# Minibinder recognition of a Sesamum Gag-pol polyprotein

The target is a sequence from the Gag-pol polyprotein of Sesamum.

Target: MAEPISVAIPITPKVDFTDLPKKFSGQFFKRWQQRMKIWLTMKGLLTVIQVIRPEPTDTNPRTAEIEQWTEKDQIGRGAILSALSGTLFDVYCADSYTAKSLWDELA

Starting binder: RKIAMLTVYTNPFIYTKIINGKEVTVHLTDGLVMFEDEDGEPDEDSILPLSFEVVNGKVIRLIILEYDEDDEDDKNIPREEILKLYEKAQ

Folding the sequences together gives this model.
């Protein structure tokens, strides 16, 4: 019997958006959510809607963790915004949203 | 539900957590699981994103984003079987 597992290397930095899901225009939100989550997973970005910015401690500045998070957050936020149409883009393009907070507000 | 395929992505997000008062490095590894339909065929409409928190090569938590404990499909996700498949690929 064939073993039902494979290992893949996701497409990493320099992610383009040409294969994004169809823009969400107010209908079929759950379908769009699922397709967007699948897209993020395939690009190595699913964690960006799961994990908040790491907080430094007194003894650990966590510079590498924050840099990794910041890079993924910027790409993930841009992708989610680019997958929104019209009015929703205008509401959520504010700099105060992270990819995670944007995702959570849409839900 | 029977698993048709588990895909695991090898570029994890790496961060620290406090476990038992100690800082521990965690690798958050993303995956996609696909299930079989009623006829035993792969069902591409069933693809479910998930993540594995891994410490020292062992999965400490399986995350299914937006899991709904009242949803029958979510309740039927075979978590132990998924974990066994992941560990087998180690």
């Amino acid at each position: 019997m064939a073993e039902p597992i494979s290992v893949a290397i996701p497409i990493t930095p320099k992610v383009d958006f040409t294969d994004l899901p169809k823009k969400f225009s107010g209908q079929f939100f759950k379908r769009w959510q699922q397709r967007m989550k699948i897209w993020l997973t395939m690009k190595g970005l699913l964690t960006v809607i799961q994990v908040i910015r790491p907080e430094p401690t007194d003894t650990n500045p966590r510079t590498a963790e924050i840099e990794q998070w910041t890079e993924k957050d910027q790409i993930g936020r841009g992708a989610i915004l680019s997958a929104l149409s019209g009015t929703l883009f205008d509401v959520y393009c504010a700099d105060s949203y992270t990819a995670k907070s944007l995702w959570d507000e849409l839900a | 539900r029977k698993i048709a395929m588990l895909t695991v992505y090898t570029n994890p997000f790496i961060y620290t957590k406090i476990i038992n008062g100690k800082e521990v490095t965690v690798h958050l590894t993303d995956g996609l699981v696909m299930f079989e339909d009623e006829d035993g065929e792969p069902d591409e409409d069933s693809i479910l994103p998930l993540s594995f928190e891994v410490v020292n090569g062992k999965v400490i938590r399986l995350i299914i984003l937006e899991y709904d404990e009242d949803d029958e499909d979510d309740k039927n996700i075979p978590r132990e079987e998924i974990l066994k498949l992941y560990e087998k690929a180690q």

All structures and outcomes here are computed predictions rather than measurements, and real binding may differ.

## The paired strands and the helical face

The first candidate combines V8I and E23M. V8, in the binder's first strand, makes backbone hydrogen bonds with target S6 and A8, while binder E23 only grazes target T57 and N60. The binder bearing both is predicted to perform like the starting design, which remains the baseline. I8 keeps the same bonds, plausibly because both side chains suit a strand, and M23 stays peripheral.

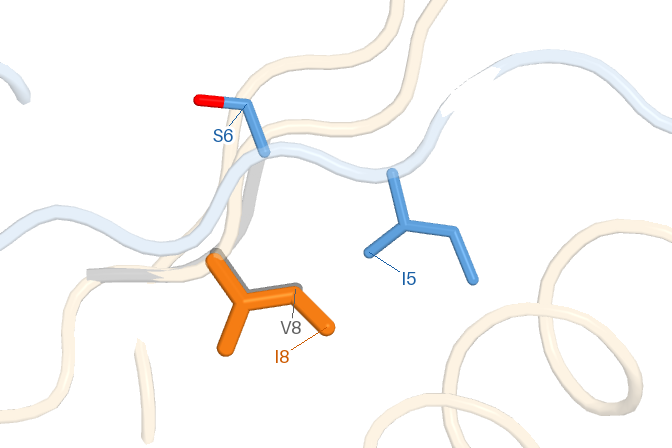
V8I beside target I5 and S6, with the old side chain gray, the new one orange and target residues blue. Here and below, any dashes link polar atoms that lie close in one sampled model; the discussion ignores those that don't recur across predictions.

F13L changes a second-strand residue that rests against target T47, V51, Q68, W69 and K72. If tested, it should come out ahead, and it becomes the baseline. Leucine keeps all these partners, and binder N11, Y15 and D30 gain contacts with target K72, V51 and T41, respectively, although binder L6 loses its strand pairing. The smaller side chain may let the surrounding surfaces settle closer.

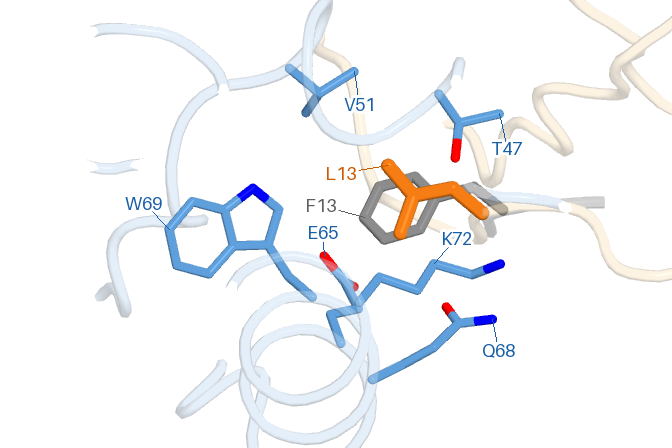
F13L among target T47, V51, Q68, W69 and K72.

## The binder's loops and fourth strand

Next come M5I, I47L and L65Y. Binder M5 brushes target I5. In the binder's loops, I47 lies on target I38 and bonds through its backbone to Q34, while L65 meets target K37, I49 and Q50. Carrying all three, the modeled complex appears far less stable than the baseline, with no reliable arrangement. Tyrosine may crowd the site that leucine filled, but no single mutation can be blamed.

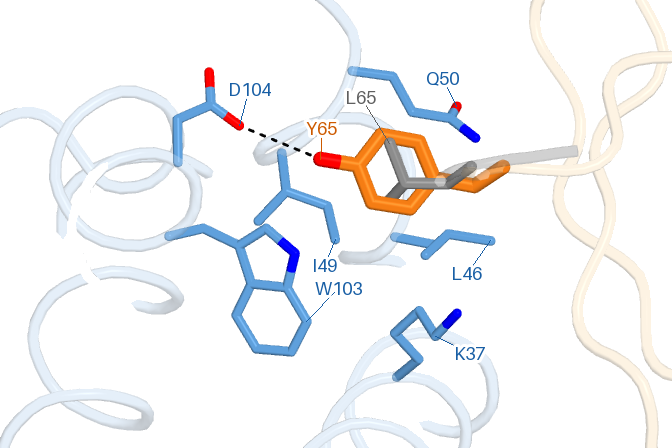
L65Y near target K37, L46, I49, Q50 and W103.

P49A removes a fourth-strand proline that sits against target K37 and I38. Modeling suggests that the binder loses affinity, so proline stays. Alanine reaches only K37, and restored pairing at binder L6 does not compensate. The ring probably provides both a nonpolar cover for target I38 and useful rigidity.

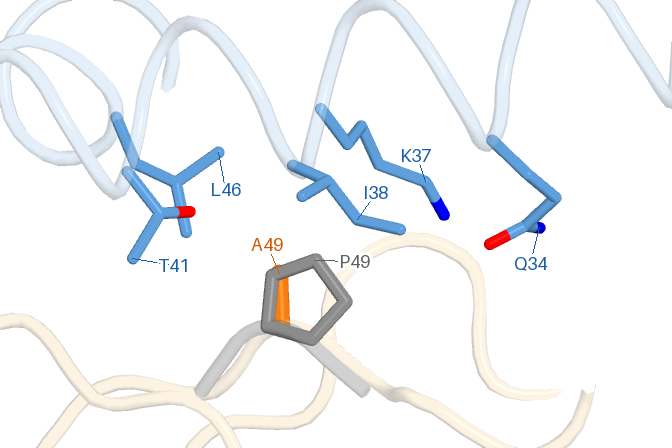
P49A beside target K37, I38 and T41.

D68Q neutralizes a binder loop residue with no lasting target contact. This variant is predicted to be a much weaker binder than the baseline, and it cannot be placed on the target with confidence. The contacts do not explain why, though the aspartate might shape its loop or attract the target's basic residues from a distance.

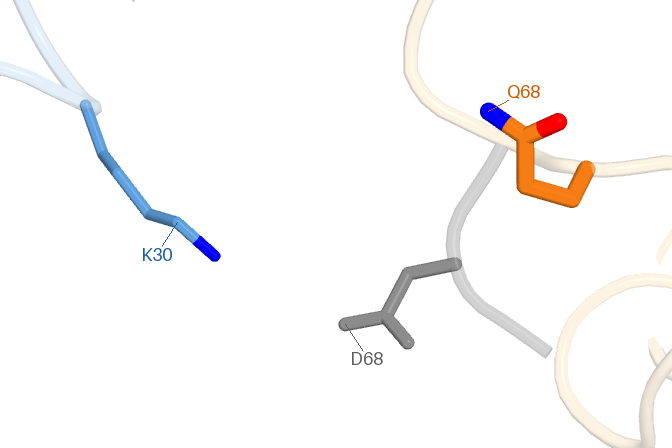
D68Q laid onto the baseline's pose, near target K30.

G31A and E66L arrive together. Binder G31, in the third strand, skims target T41, while the loop residue E66 forms a salt bridge with target K37 and hydrogen bonds with Q33 and W103. The binder bearing this pair is expected to underperform the baseline by a wide margin. A31 still skims T41, but leucine can make none of glutamate's polar bonds. That loss is the likelier cause, although it is not isolated.

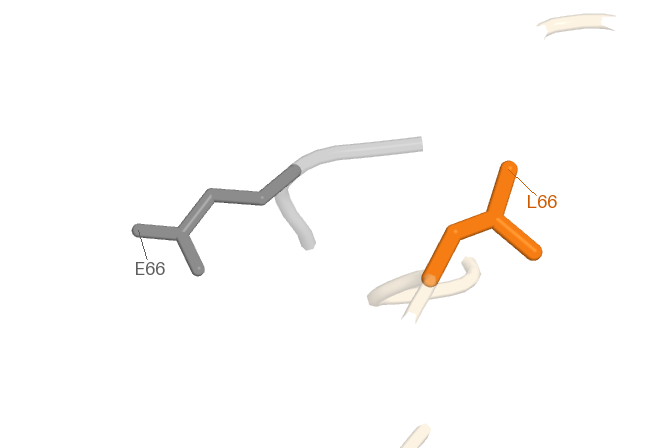
E66L, with the old binder laid onto the new pose and no target residue close enough to draw.

The next candidate carries L13F, D30Q and E66P. Binder L13 occupies the patch around target W69, D30 touches target T41 and L46 and bonds to the L46 backbone, and E66 pairs with target K37. If tested, this combination should come out behind the baseline. F13 keeps the same partners, Q30 retains only packing on L46, and P66 loses the salt bridge and hydrogen bonds. Returning to the less favored phenylalanine and shedding polar bonds probably both contribute.

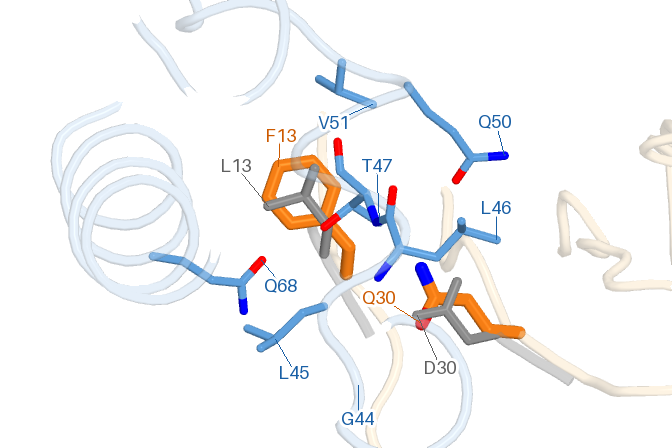
L13F and D30Q with target G44, L45, L46, T47, Q50, V51 and Q68.

## The strand edge and surrounding contacts

L6F, V8L and T10L enlarge three residues in and just after the binder's first strand, which in this baseline only lightly touch the target stretch from I5 to P10. Carrying them, the modeled complex appears more stable, and it becomes the baseline. F6 covers target I5 and pairs with the backbone of P4 and S6, L8 pairs with S6 and A8, and L10 covers V7 and pairs with A8. Together, the larger nonpolar side chains probably help hold the two strands in register.

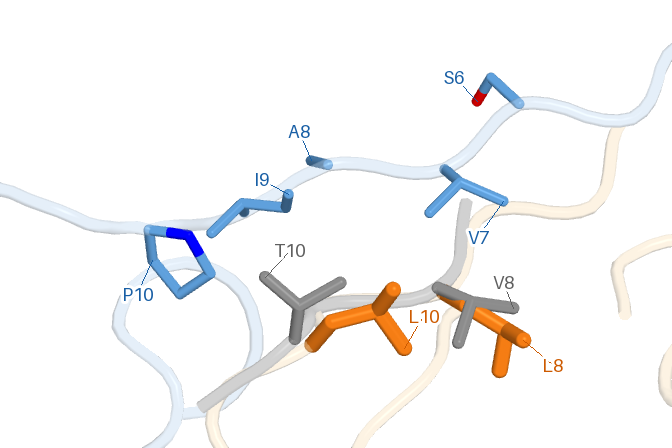
T10L and V8L along target S6, V7, A8, I9 and P10.

F6E, P12E and I47F touch separate sites: binder F6 lies on target I5, the backbone of binder P12 bonds to target Q68, and binder I47 covers target I38. Modeling suggests a large loss of affinity, and no dependable pose emerges. Charge against a nonpolar residue, a looser loop and added bulk are all possible causes.

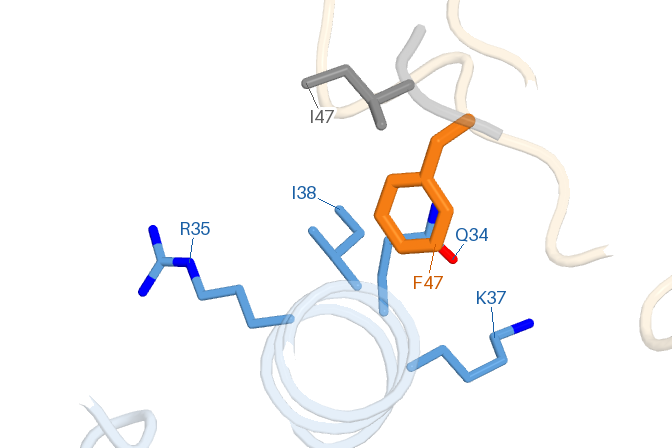
I47F laid onto the baseline's pose, near target Q34, R35, K37 and I38.

L65I reshapes the binder side chain lying against target K37, I49 and Q50. This variant is predicted to be a weaker binder than the baseline. Isoleucine keeps those partners and adds target L46 and a backbone bond to K37, while a salt bridge between binder K88 and target E3 disappears. The local contacts do not account for the decline, but branching close to the backbone may suit this loop poorly.

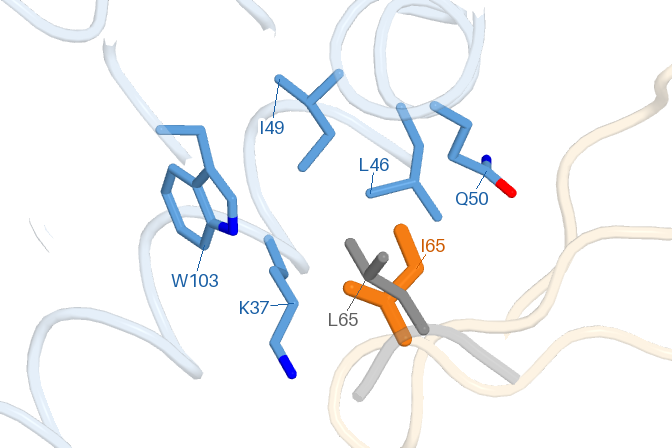
L65I among target K37, L46, I49, Q50 and W103.

L8A shortens the binder residue whose backbone pairs with target S6 and A8. The binder bearing it is expected to fall far short of the baseline. Those bonds survive, but binder F6 and T7 lose their packing on target I5 and S6, and the salt bridge to target E3 breaks. Valine, isoleucine and leucine all serve here, so the strand seems to need more nonpolar bulk than alanine offers.

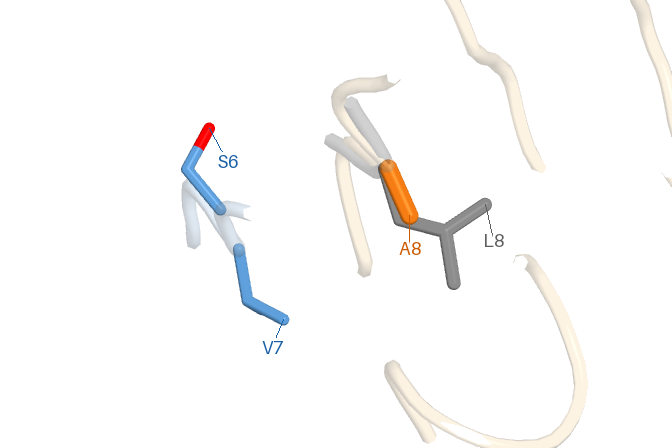
L8A beside target S6 and V7.

N11E, I47T and L85K make the binder more polar. N11 touches target P10 and bonds through its backbone to K72, I47 covers target I38, and L85, on the binder's second helix, rests on target I5. If tested, the trio should come out far behind the baseline, and its position on the target is uncertain. Polar groups facing nonpolar surfaces may be costly, though the individual effects cannot be separated.

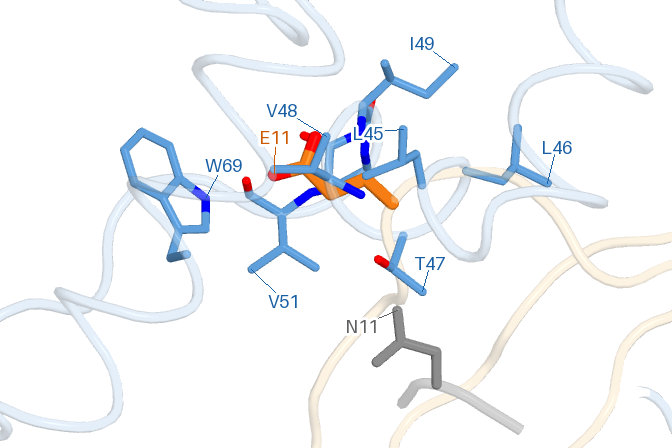
N11E laid onto the baseline's pose, with target L45 through V51 and W69.

L50M alters a fourth-strand residue that only grazes target L46. Carrying it, the modeled complex appears more stable, and the mutation joins the baseline. Methionine is just as marginal a contact, but binder P49 now reaches target T41, D30 bonds to the backbone of target T47, and T16 gains a bond to target R62. The benefit is probably indirect, with the flexible side chain letting the binder's sheet adjust.

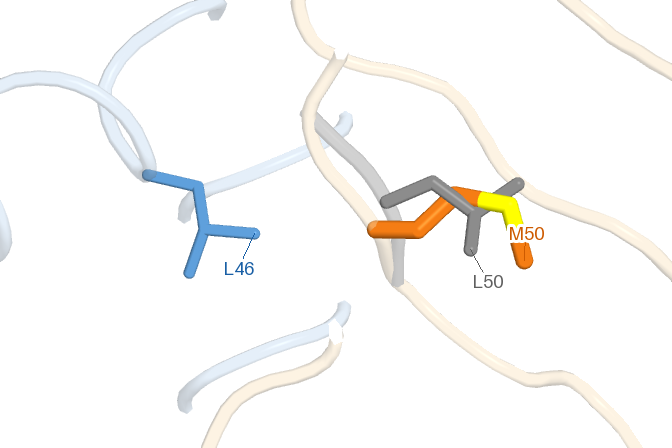
L50M next to target L46.

F6E is now made alone, replacing the binder ring that covers target I5 where the backbone pairs with P4 and S6. Modeling suggests a steep drop in affinity. Glutamate holds no lasting contact, and binder T7 and L8 also lose their bonds to target S6. A charge seems to peel this end of the strand from its nonpolar partner, which could also explain the earlier candidate containing F6E.

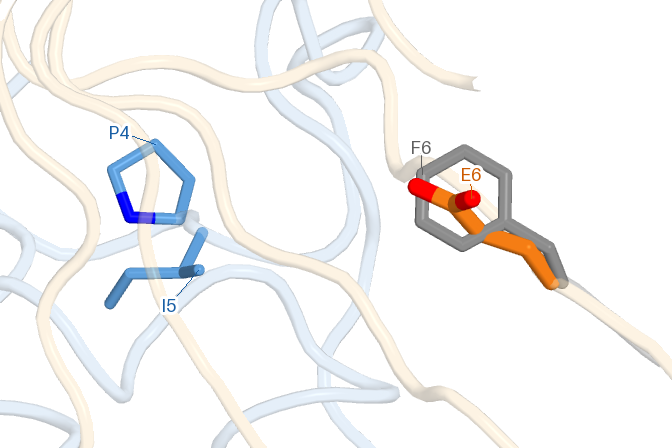
F6E beside target P4 and I5.

## The third strand and the surface around target T47

T7V, D30P and L85V follow. Binder T7 hydrogen-bonds to target S6, D30 bonds to the backbone of target L45, L46 and T47, and L85 rests on target I5. This variant is predicted to be a far weaker binder than the baseline and has no trustworthy pose. Valine lacks threonine's hydroxyl, and proline lacks aspartate's carboxylate and may distort the strand, but the blame cannot be apportioned.

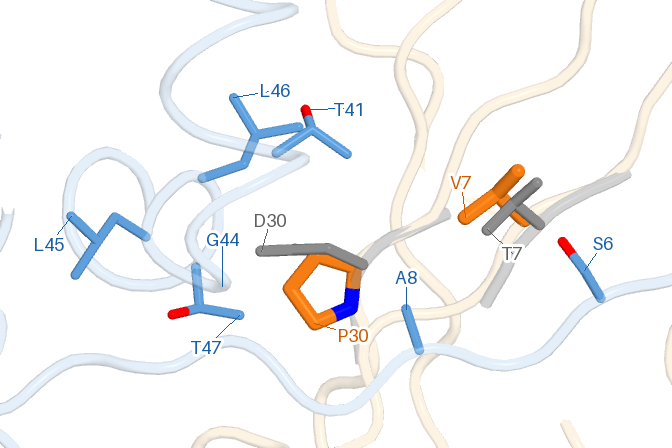
D30P and T7V laid onto the baseline's pose, with target S6, A8, T41 and G44 through T47.

L13A, L28G and E81A trim three binder side chains. L13 spans the patch from target T47 to K72, L28 lies on target T47 and Q50, and the helical E81 has no steady partner. The binder bearing them is expected to underperform the baseline. A13 touches only T47, G28 trades its packing for a backbone bond to T47, and A81 remains out of contact. Lost nonpolar coverage is the likely cost.

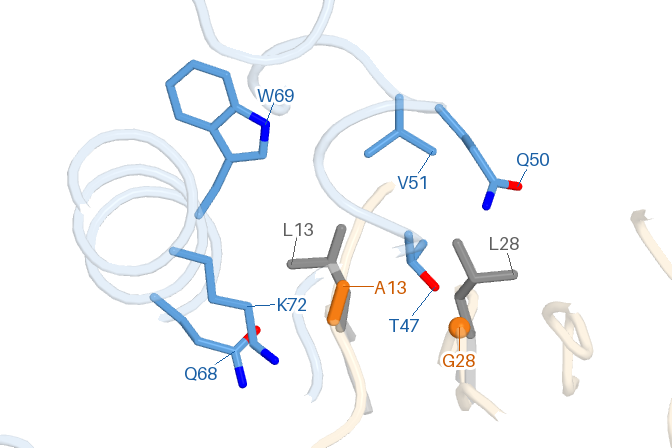
L13A and L28G facing target T47, Q50, V51, Q68, W69 and K72.

L28M and I47M place methionine at two binder sites, one on target T47 and Q50, the other on target I38. If tested, the pair should come out ahead, and it becomes the baseline. M28 extends to target V51, M47 keeps isoleucine's contacts, and binder L32 gains packing on target I38, although binder F6 slips off target I5. Long, flexible side chains may fit these surfaces better, but neither mutation can take sole credit.

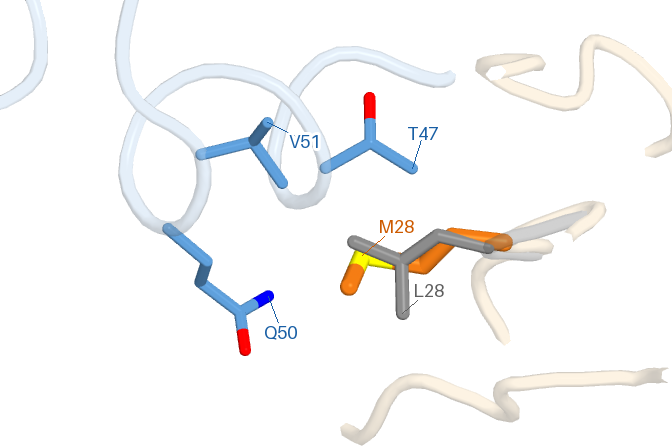
L28M against target T47, Q50 and V51.

E23R, M28F and I63V are made together. Binder E23 brushes target N60, M28 covers target T47, Q50 and V51, and I63, in the fifth strand, skims Q50. Carrying them, the modeled complex appears much less stable than the baseline. R23 and V63 remain marginal contacts, while F28 loses Q50. A rigid ring may fit poorly, but this small contact change leaves so large a drop mostly unexplained.

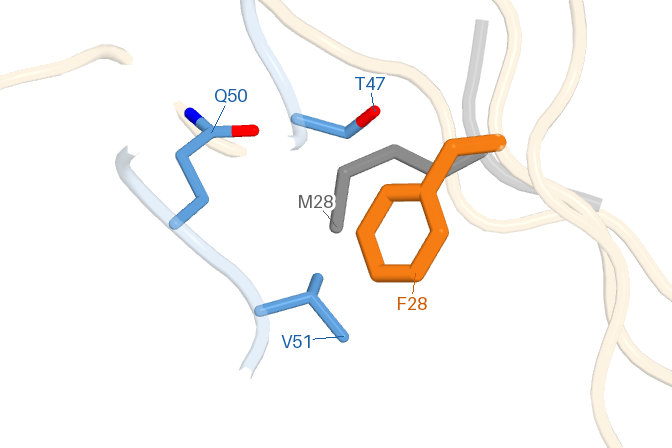
M28F against target T47, Q50 and V51.

## What the target asks of a binder

The best design carries L6F, V8L, T10L, F13L, L28M, I47M and L50M. It is predicted to bind far better than the start, with a confidently modeled interface.

Final binder: RKIAMFTLYLNPLIYTKIINGKEVTVHMTDGLVMFEDEDGEPDEDSMLPMSFEVVNGKVIRLIILEYDEDDEDDKNIPREEILKLYEKAQ

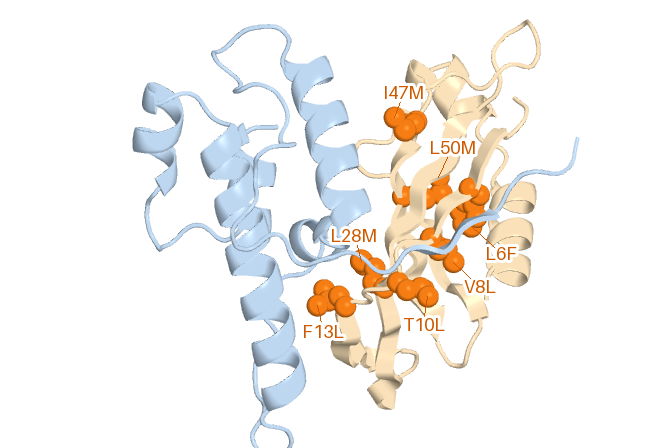
The final complex, with the target pale blue, the binder pale orange and side chains that differ from the start as orange spheres.

The predictions favor a binder strand paired with the backbone of target P4, S6 and A8, with sizable nonpolar side chains at binder positions 6, 8 and 10. Binder Y9 connects this strand to target T41 and M42.

On the helical face, they favor aliphatic side chains of the right shape: leucine at binder position 13 against target V51 and W69, leucine at 65 against I49, and proline at 49 on K37 and I38. Methionine is favored at binder position 50 and, as a pair, at 28 and 47. Binder D30, which bonds to the backbone of target L45 through T47, and binder E66, which pairs with target K37, appear worth keeping, though neither was changed alone.

The predictions argue against glutamate at binder position 6, alanine at 8 or 49, phenylalanine at 13, isoleucine at 65 and glutamine in place of D68. Positions 50 and 68 also suggest that a residue can matter while making little or no contact with the target.